Side-chain changes in a nanobody modelled against a UspA domain

The target is a UspA domain-containing protein from Ranunculales, possibly a single domain of it: MEMTRKILVVVEEVEVARTALQWALHNLLRFGDLIILLHVFPSTRSRNKNKQRSLRLKGFQLALSFKDICDQVPDAKVEIVVREGDQDGRTIASTISEVSASDLVLGLHDRSFLHR

The starting binder is a nanobody of 123 residues: QVQLQESGGGLVQAGGSLRLSCTASGRTFSILSMGWFRQAPGKEREFVATVHLRLPITDYADSVKGRFTISRDNAKNTVYLQMNSLKPEDTAVYYCAAAVYGIGRREGFYQYWGQGTQVTVSS

Modelled complex:
Amino acid sequence: MEMTRKILVVVEEVEVARTALQWALHNLLRFGDLIILLHVFPSTRSRNKNKQRSLRLKGFQLALSFKDICDQVPDAKVEIVVREGDQDGRTIASTISEVSASDLVLGLHDRSFLHR
Amino acid sequence: QVQLQESGGGLVQAGGSLRLSCTASGRTFSILSMGWFRQAPGKEREFVATVHLRLPITDYADSVKGRFTISRDNAKNTVYLQMNSLKPEDTAVYYCAAAVYGIGRREGFYQYWGQGTQVTVSS
């Protein structure tokens, strides 16, 4: 009767996003949980494919730096998802449904769409 | 830093309805989700429902889906739990909870808790 819990962690290039991950690793994570590191990069209106590829690569590199933090926990299961999407949280919400995540972790900061 | 106050509990006949309210005060900008847990006599506290205060994300325990609806009024720092088609097994103390780092079903996700409000559903 084992169910894999999936924790979706939003990856951003700000310290509070790393703090939120650290909190989840110490306070939320249990054996057998899957951590899904999600980075959403913005859609470009320029139709510049090179810019789009660059943003995706930077997002993946950032997600790898978050995975390095996760690797400090023995036997942690980690996957990376990098998506092009909206910067207002809609892509995060749709991703939760698509991967069937039970938990969403993120850090709040001044440039976040969540700041009010 | 954040205080939560529940209201709206009471006695109701089976099949009836109640609406619970939870108002947050203090440093409310820091919270990202609010939800409801309940504890019946002799049982462990269990998840009921939760809502993200910024994203269009809600979640419900299987036992209340279709009967309970969680909603929010961010201008008032308040969430509501509309409870319809109440059953005697819904009898419990209902606790409001708030989380800083996201949204989830587990108690450990929530840093702030209210004192609880009693809901009693008679046969």

The site is largely hydrophobic. In the starting complex, the binder's CDR3 lies against target helix residues A20, W23 and L28 and forms backbone hydrogen bonds with target L104 and L106, beside a charged patch of R5, R30, D33 and D103. CDR1 and CDR2 mainly cover target loop residues, including L106, L108, F113 and L114. All structures and binding effects described here are computed, not measured. Both chains are numbered sequentially, without an antibody scheme. Each mutant is made from, and compared with, the parent sequence, meaning the highest-ranked design up to that point.

The first mutant changes L to Y at position 32 in CDR1 and R to S at position 54 in CDR2, and it ranks worse. The tyrosine adds a hydrogen bond to the backbone of target L108 but leaves L114. The serine is too short to keep the arginine's hydrogen bond to the L114 backbone, and binder H52 also loses that leucine. A looser hold on L114 may account for the result.

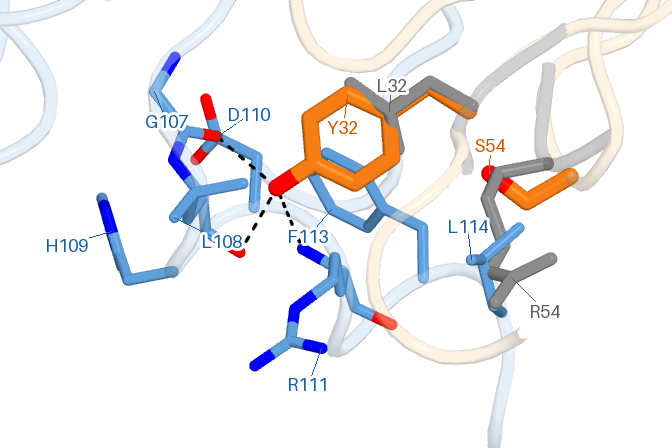
L to Y at 32 and R to S at 54 near target L108 and L114, with old side chains in gray, new ones in orange and target residues in blue. The close-ups each come from a single predicted structure, whose polar contacts are dashed; the text follows the consensus of the predictions, so the two can differ.

Changing L to S at position 32 and Y to L at position 101 in CDR3 gives a predicted loss. Where binder L32 lay against target L106, L108 and L114, the small polar serine finds no lasting contact. The leucine at 101 keeps the tyrosine's contacts with target A20, W23 and L106, though with less surface to offer. Either change could be responsible.

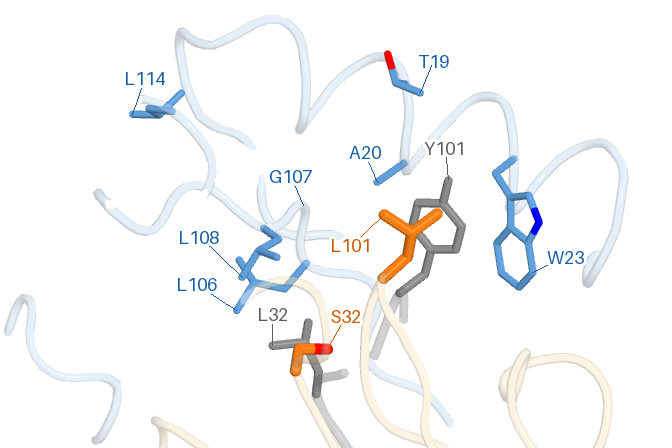
L to S at 32 and Y to L at 101, with target A20, W23, L106, L108 and L114.

F to W at position 109, in CDR3, is predicted to impair binding severely. The tryptophan retains the phenylalanine's contacts with target W23, L28, D103 and V105 and adds a hydrogen bond to D103. In CDR2, however, H52 loses target L114 and R54 loses its backbone hydrogen bond there. The larger ring may fit only by shifting the rest of the binder.

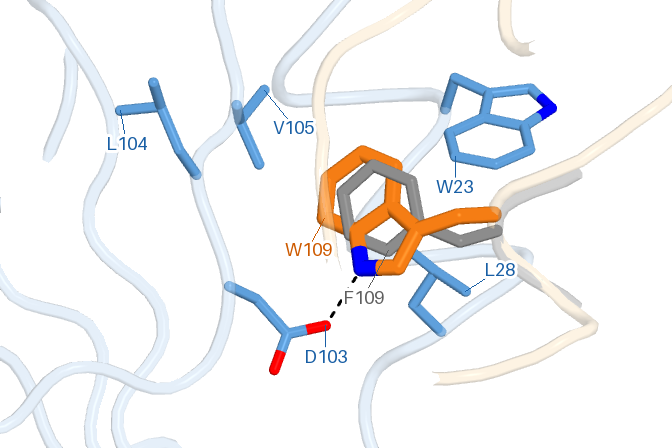
F to W at 109 among target W23, L28, D103, L104 and V105.

With R to V at position 54 and L to K at position 55, the nanobody is less likely to bind, by the model. The valine touches target L108 in place of the arginine's partners, L114 and R116. The lysine reaches the backbone of target Q87 but abandons F113 and L114. Its new hydrogen bond apparently does not repay what CDR2 gives up on this nonpolar patch.

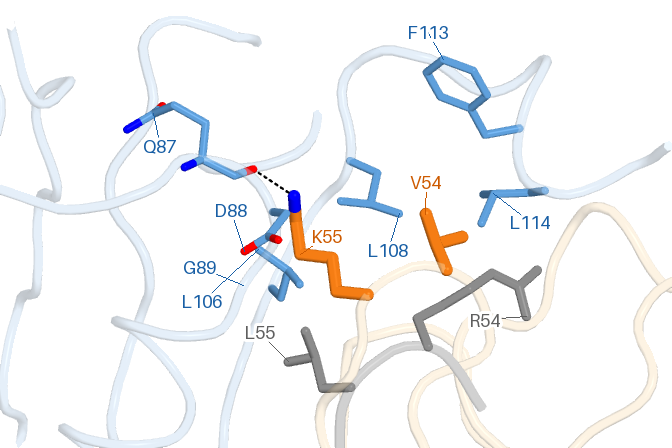
R to V at 54 and L to K at 55, with target Q87, G89, L108, F113 and L114.

H to F at position 52 in CDR2, together with G to E at position 108 in CDR3, brings a predicted gain. The histidine touched only target L114, whereas the nonpolar phenylalanine also reaches L104 and L106. The glutamate replaces a glycine that grazed target W23 and forms a salt bridge with R30. Both are plausible contributors, and this mutant becomes the parent sequence.

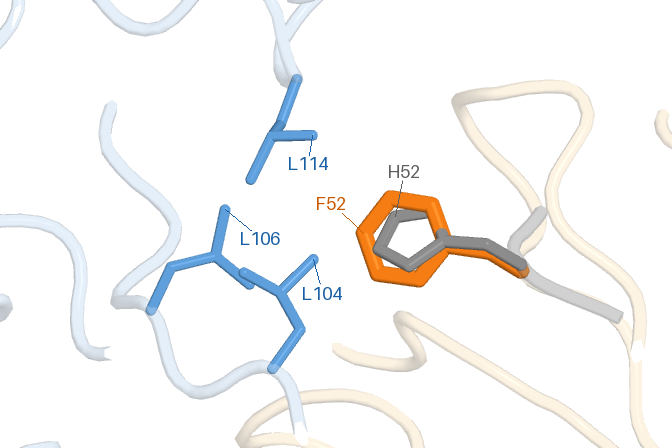
H to F at 52 beside target L104, L106 and L114.

R to V at position 54, now made alone, ranks worse. The valine still touches target L114, but its side chain cannot donate the arginine's hydrogen bond to the backbone, and binder F52 loses L114 as well. This suggests that a long donor at 54 helps hold the target loop against CDR2.

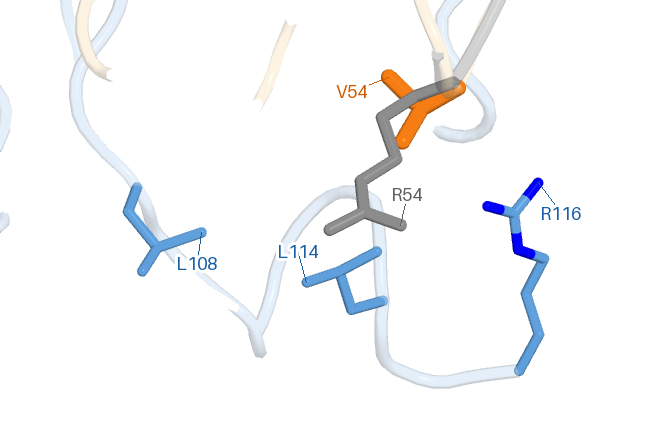
R to V at 54 near target L108, L114 and R116.

F to M at position 109 is predicted to improve binding. The methionine keeps target W23, L28 and D103 while giving up L104 and V105, and binder R106 loses its salt bridge with D103. The contacts alone do not explain the gain, but a slim, flexible side chain may fit here with less strain than a ring, consistent with the tryptophan result. M109 joins the parent sequence.

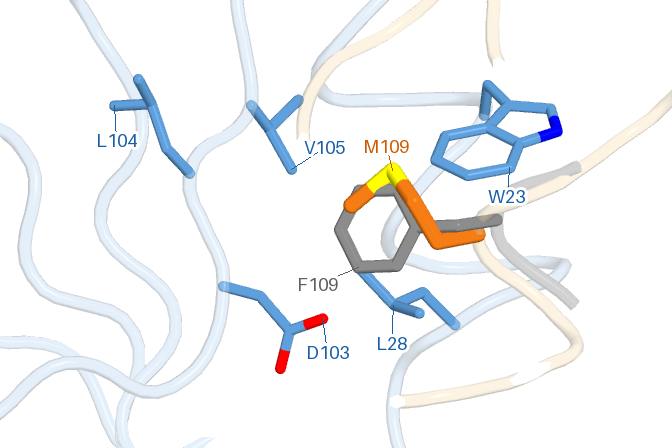
F to M at 109 among target W23, L28, D103, L104 and V105.

A large predicted loss follows from Y to A at position 101 and G to T at position 102, and the model can no longer place the nanobody reliably. The tyrosine had covered target A20 and W23, with the glycine lying close to L104, V105 and L106. Removing the ring, crowding the backbone pairing with a branched side chain, or both could unseat CDR3.

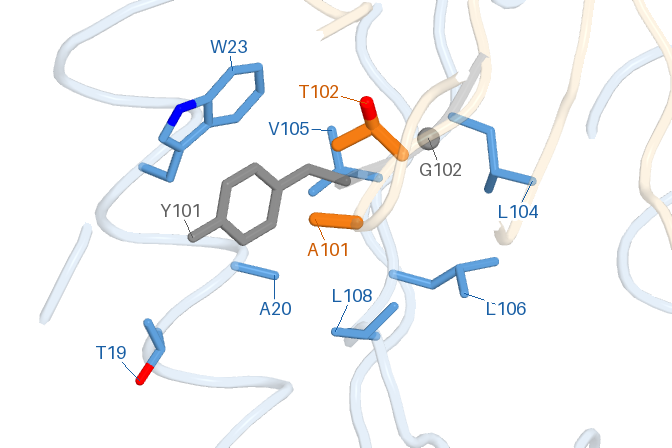
Y to A at 101 and G to T at 102, with target A20, W23 and L104 to L106.

S to G at position 30 in CDR1 and R to L at position 106 in CDR3 leave the ranking about the same. Either residue at 30 only skims target L108. Binder R106 had a salt bridge with target D33 and a hydrogen bond to the L28 backbone, but sat near the positive R5 and R30. The leucine sheds both attraction and repulsion, still touches R5 and L28, and gains a hydrogen bond from its backbone to target D103. These effects may cancel, and the parent sequence is kept.

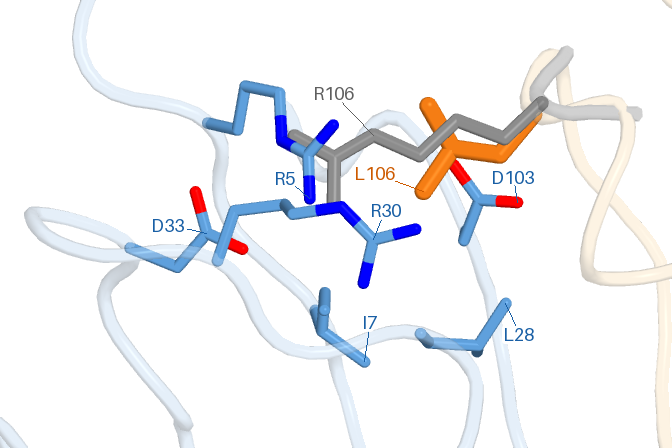
R to L at 106, with target R5, L28, R30, D33 and D103.

The mutant with Y to E at position 101 and M to S at position 109 is far less likely to bind, by the model, and has no dependable docked structure. Both original side chains rested on target W23, one also on A20 and the other on L28. A charged group and a small hydroxyl are probably poor cover for this hydrophobic surface.

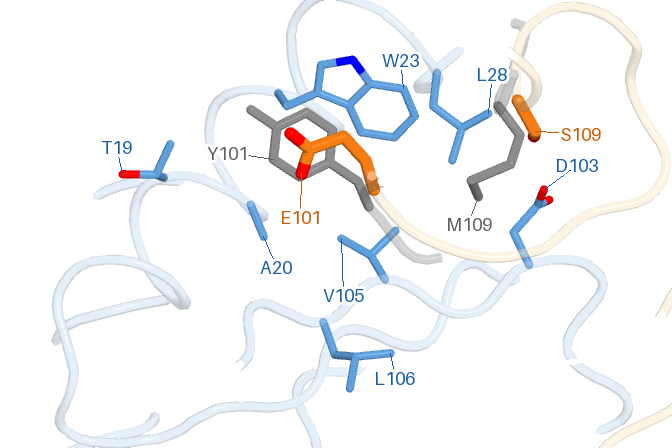
Y to E at 101 and M to S at 109 around target A20, W23 and L28.

L to A at position 32 with E to L at position 108 ranks better. The alanine keeps only target L108, and the new binder leucine trades the R30 salt bridge for light contact with target W23, N27, L28 and R30. CDR2 also resettles: F52 exchanges target L114 for F113, and R54 moves its hydrogen bond to the backbone of H109. The gain may come from this rearrangement, since the changed residues themselves lose contacts. Both changes pass into the parent sequence.

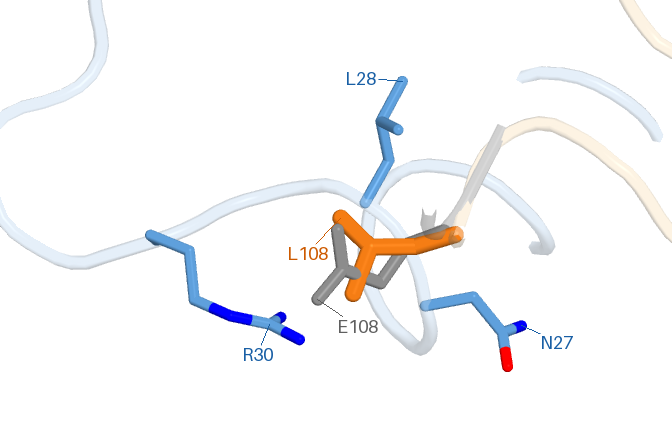
E to L at 108 beside target N27, L28 and R30.

Y to I at position 101 and L to S at position 108 produce a large predicted loss. The isoleucine keeps target A20, W23 and the backbone bond to L106 but misses T19, which the tyrosine reaches in the parent sequence. The serine gains a hydrogen bond to the backbone of target N27. Elsewhere, binder A32 and R54 lose target L108 and F52 loses F113, so the smaller side chains may let the whole interface slip.

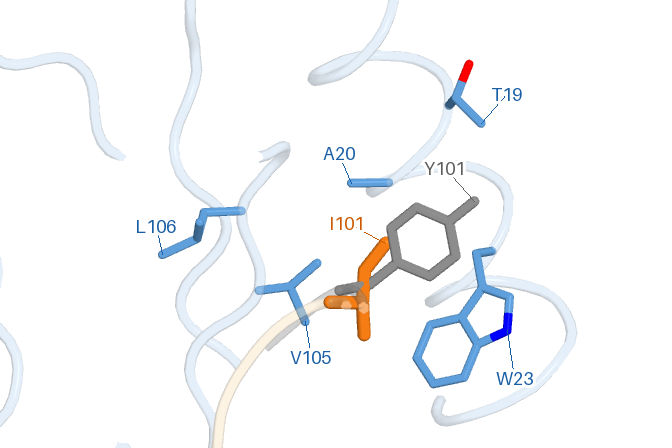
Y to I at 101, with target T19, A20, W23 and L106.

Y to L at position 101 and G to L at position 102 are predicted to impair binding greatly, leaving the binder's placement uncertain. Leucine at 101 still allowed a complex in an earlier parent sequence. Suspicion therefore falls on position 102, where there may be no room for a side chain against target L104 to L106, although that change is not tested alone.

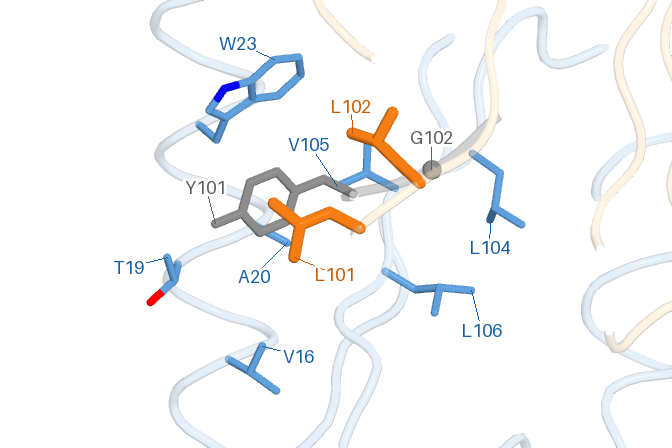
Y to L at 101 and G to L at 102, with target A20, W23 and L104 to L106.

G to Q at position 104, in CDR3, ranks far worse. The glycine only brushed target S102 and D103, whereas the glutamine lies against D103 and hydrogen bonds to it. Yet binder R106 loses target R5, F52 loses F113 and R54 loses its bond to H109. Glycine probably permits a close approach or a backbone shape that glutamine disturbs.

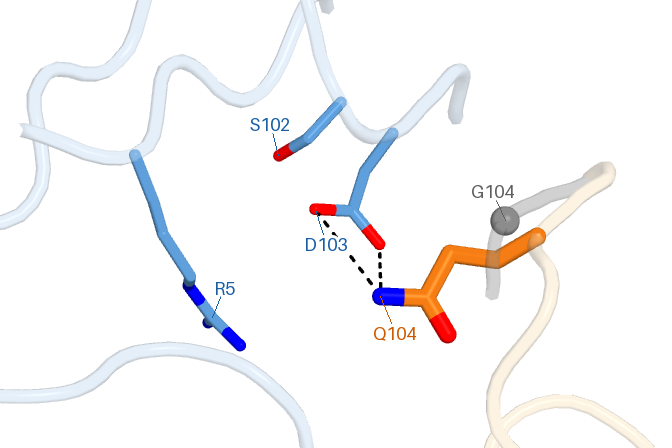
G to Q at 104 near target R5, S102 and D103.

F to Y at position 52 and R to Y at position 105 in CDR3 make the nanobody less likely to bind, by the model. Tyrosine at 105 settles against target S102, which the arginine hardly reached. Tyrosine at 52 keeps target L106 but loses F113, and binder R54 lets go of F113 and H109. The added hydroxyl at 52 may suit this nonpolar patch poorly, though the two effects cannot be separated.

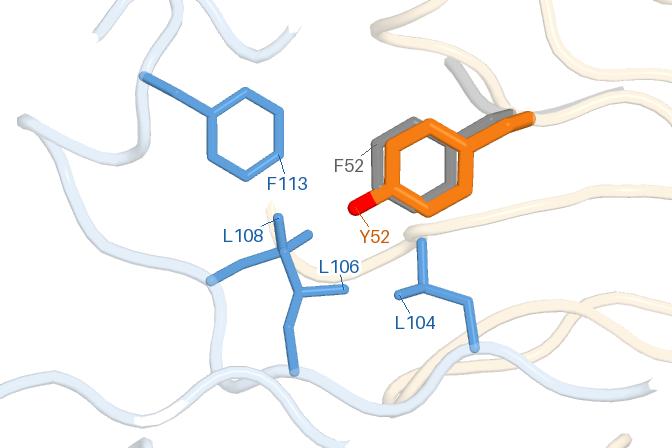
F to Y at 52 among target L104, L106, L108 and F113.

L to W at position 108 and M to W at position 109 give a large predicted loss, with no trustworthy arrangement of the complex. The binder's leucine and methionine both lay by target W23 and L28. Adjacent indole rings probably overfill that space, in keeping with the earlier result for tryptophan at 109 alone.

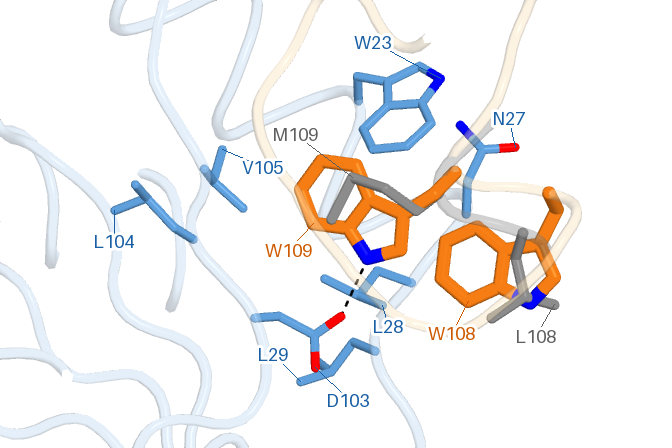
L to W at 108 and M to W at 109, with target W23, N27, L28 and D103.

L to S at position 55 and M to A at position 109 are predicted to impair binding. The serine keeps target F113 but loses G89. The alanine scarcely reaches target W23 and L28, which the methionine covered, and loses D103. Each change removes nonpolar surface, the likely cause of the decline.

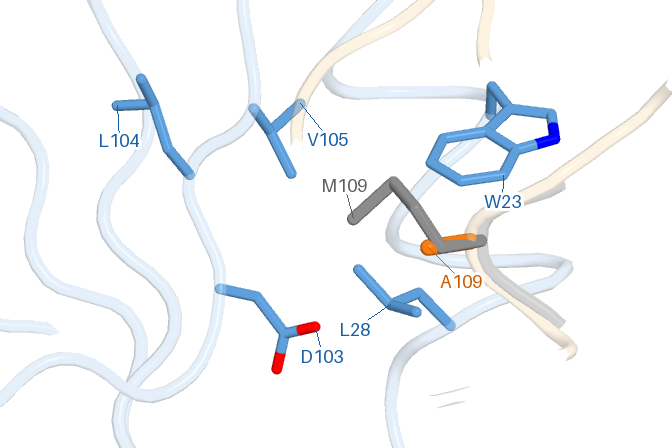
M to A at 109 among target W23, L28, D103, L104 and V105.

The best design overall carries L to A at position 32, H to F at 52, G to L at 108 and F to M at 109. It ranks far better than the start, and its interface is predicted with confidence.

Its sequence is: QVQLQESGGGLVQAGGSLRLSCTASGRTFSIASMGWFRQAPGKEREFVATVFLRLPITDYADSVKGRFTISRDNAKNTVYLQMNSLKPEDTAVYYCAAAVYGIGRRELMYQYWGQGTQVTVSS

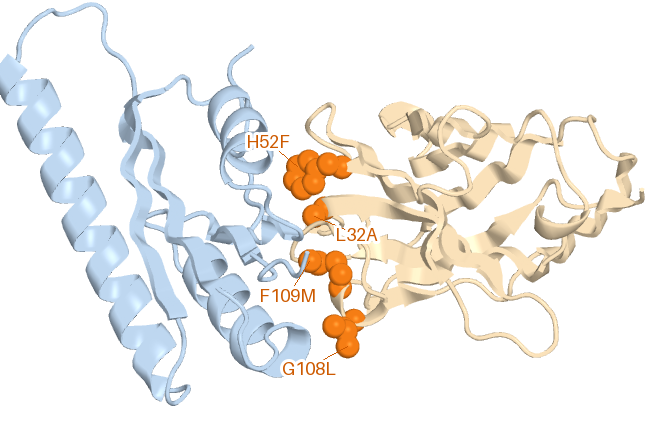
The final complex, with the target in pale blue, the binder in pale orange and side chains that differ from the start as orange spheres.

Against this target, the predictions favor a CDR3 that pairs through the backbones of Y101 and I103 with target L106 and L104 while covering the helical surface around W23. Tyrosine is preferred at binder position 101, although its replacements all came with other changes, and position 109 suits a flexible hydrophobic side chain of moderate size such as methionine. Glycine appears best kept at 104 and probably at 102. On the target's loops, the model favors phenylalanine at binder position 52, leucine at 55 and arginine at 54 to reach the backbone. Alanine at 32 and leucine at 108 are supported as a pair, while charge at 106 or 108 seems dispensable. The predictions argue against tryptophan at 109, against small or polar replacements for the hydrophobic anchors, and against adding a local hydrogen bond at the expense of the wider fit.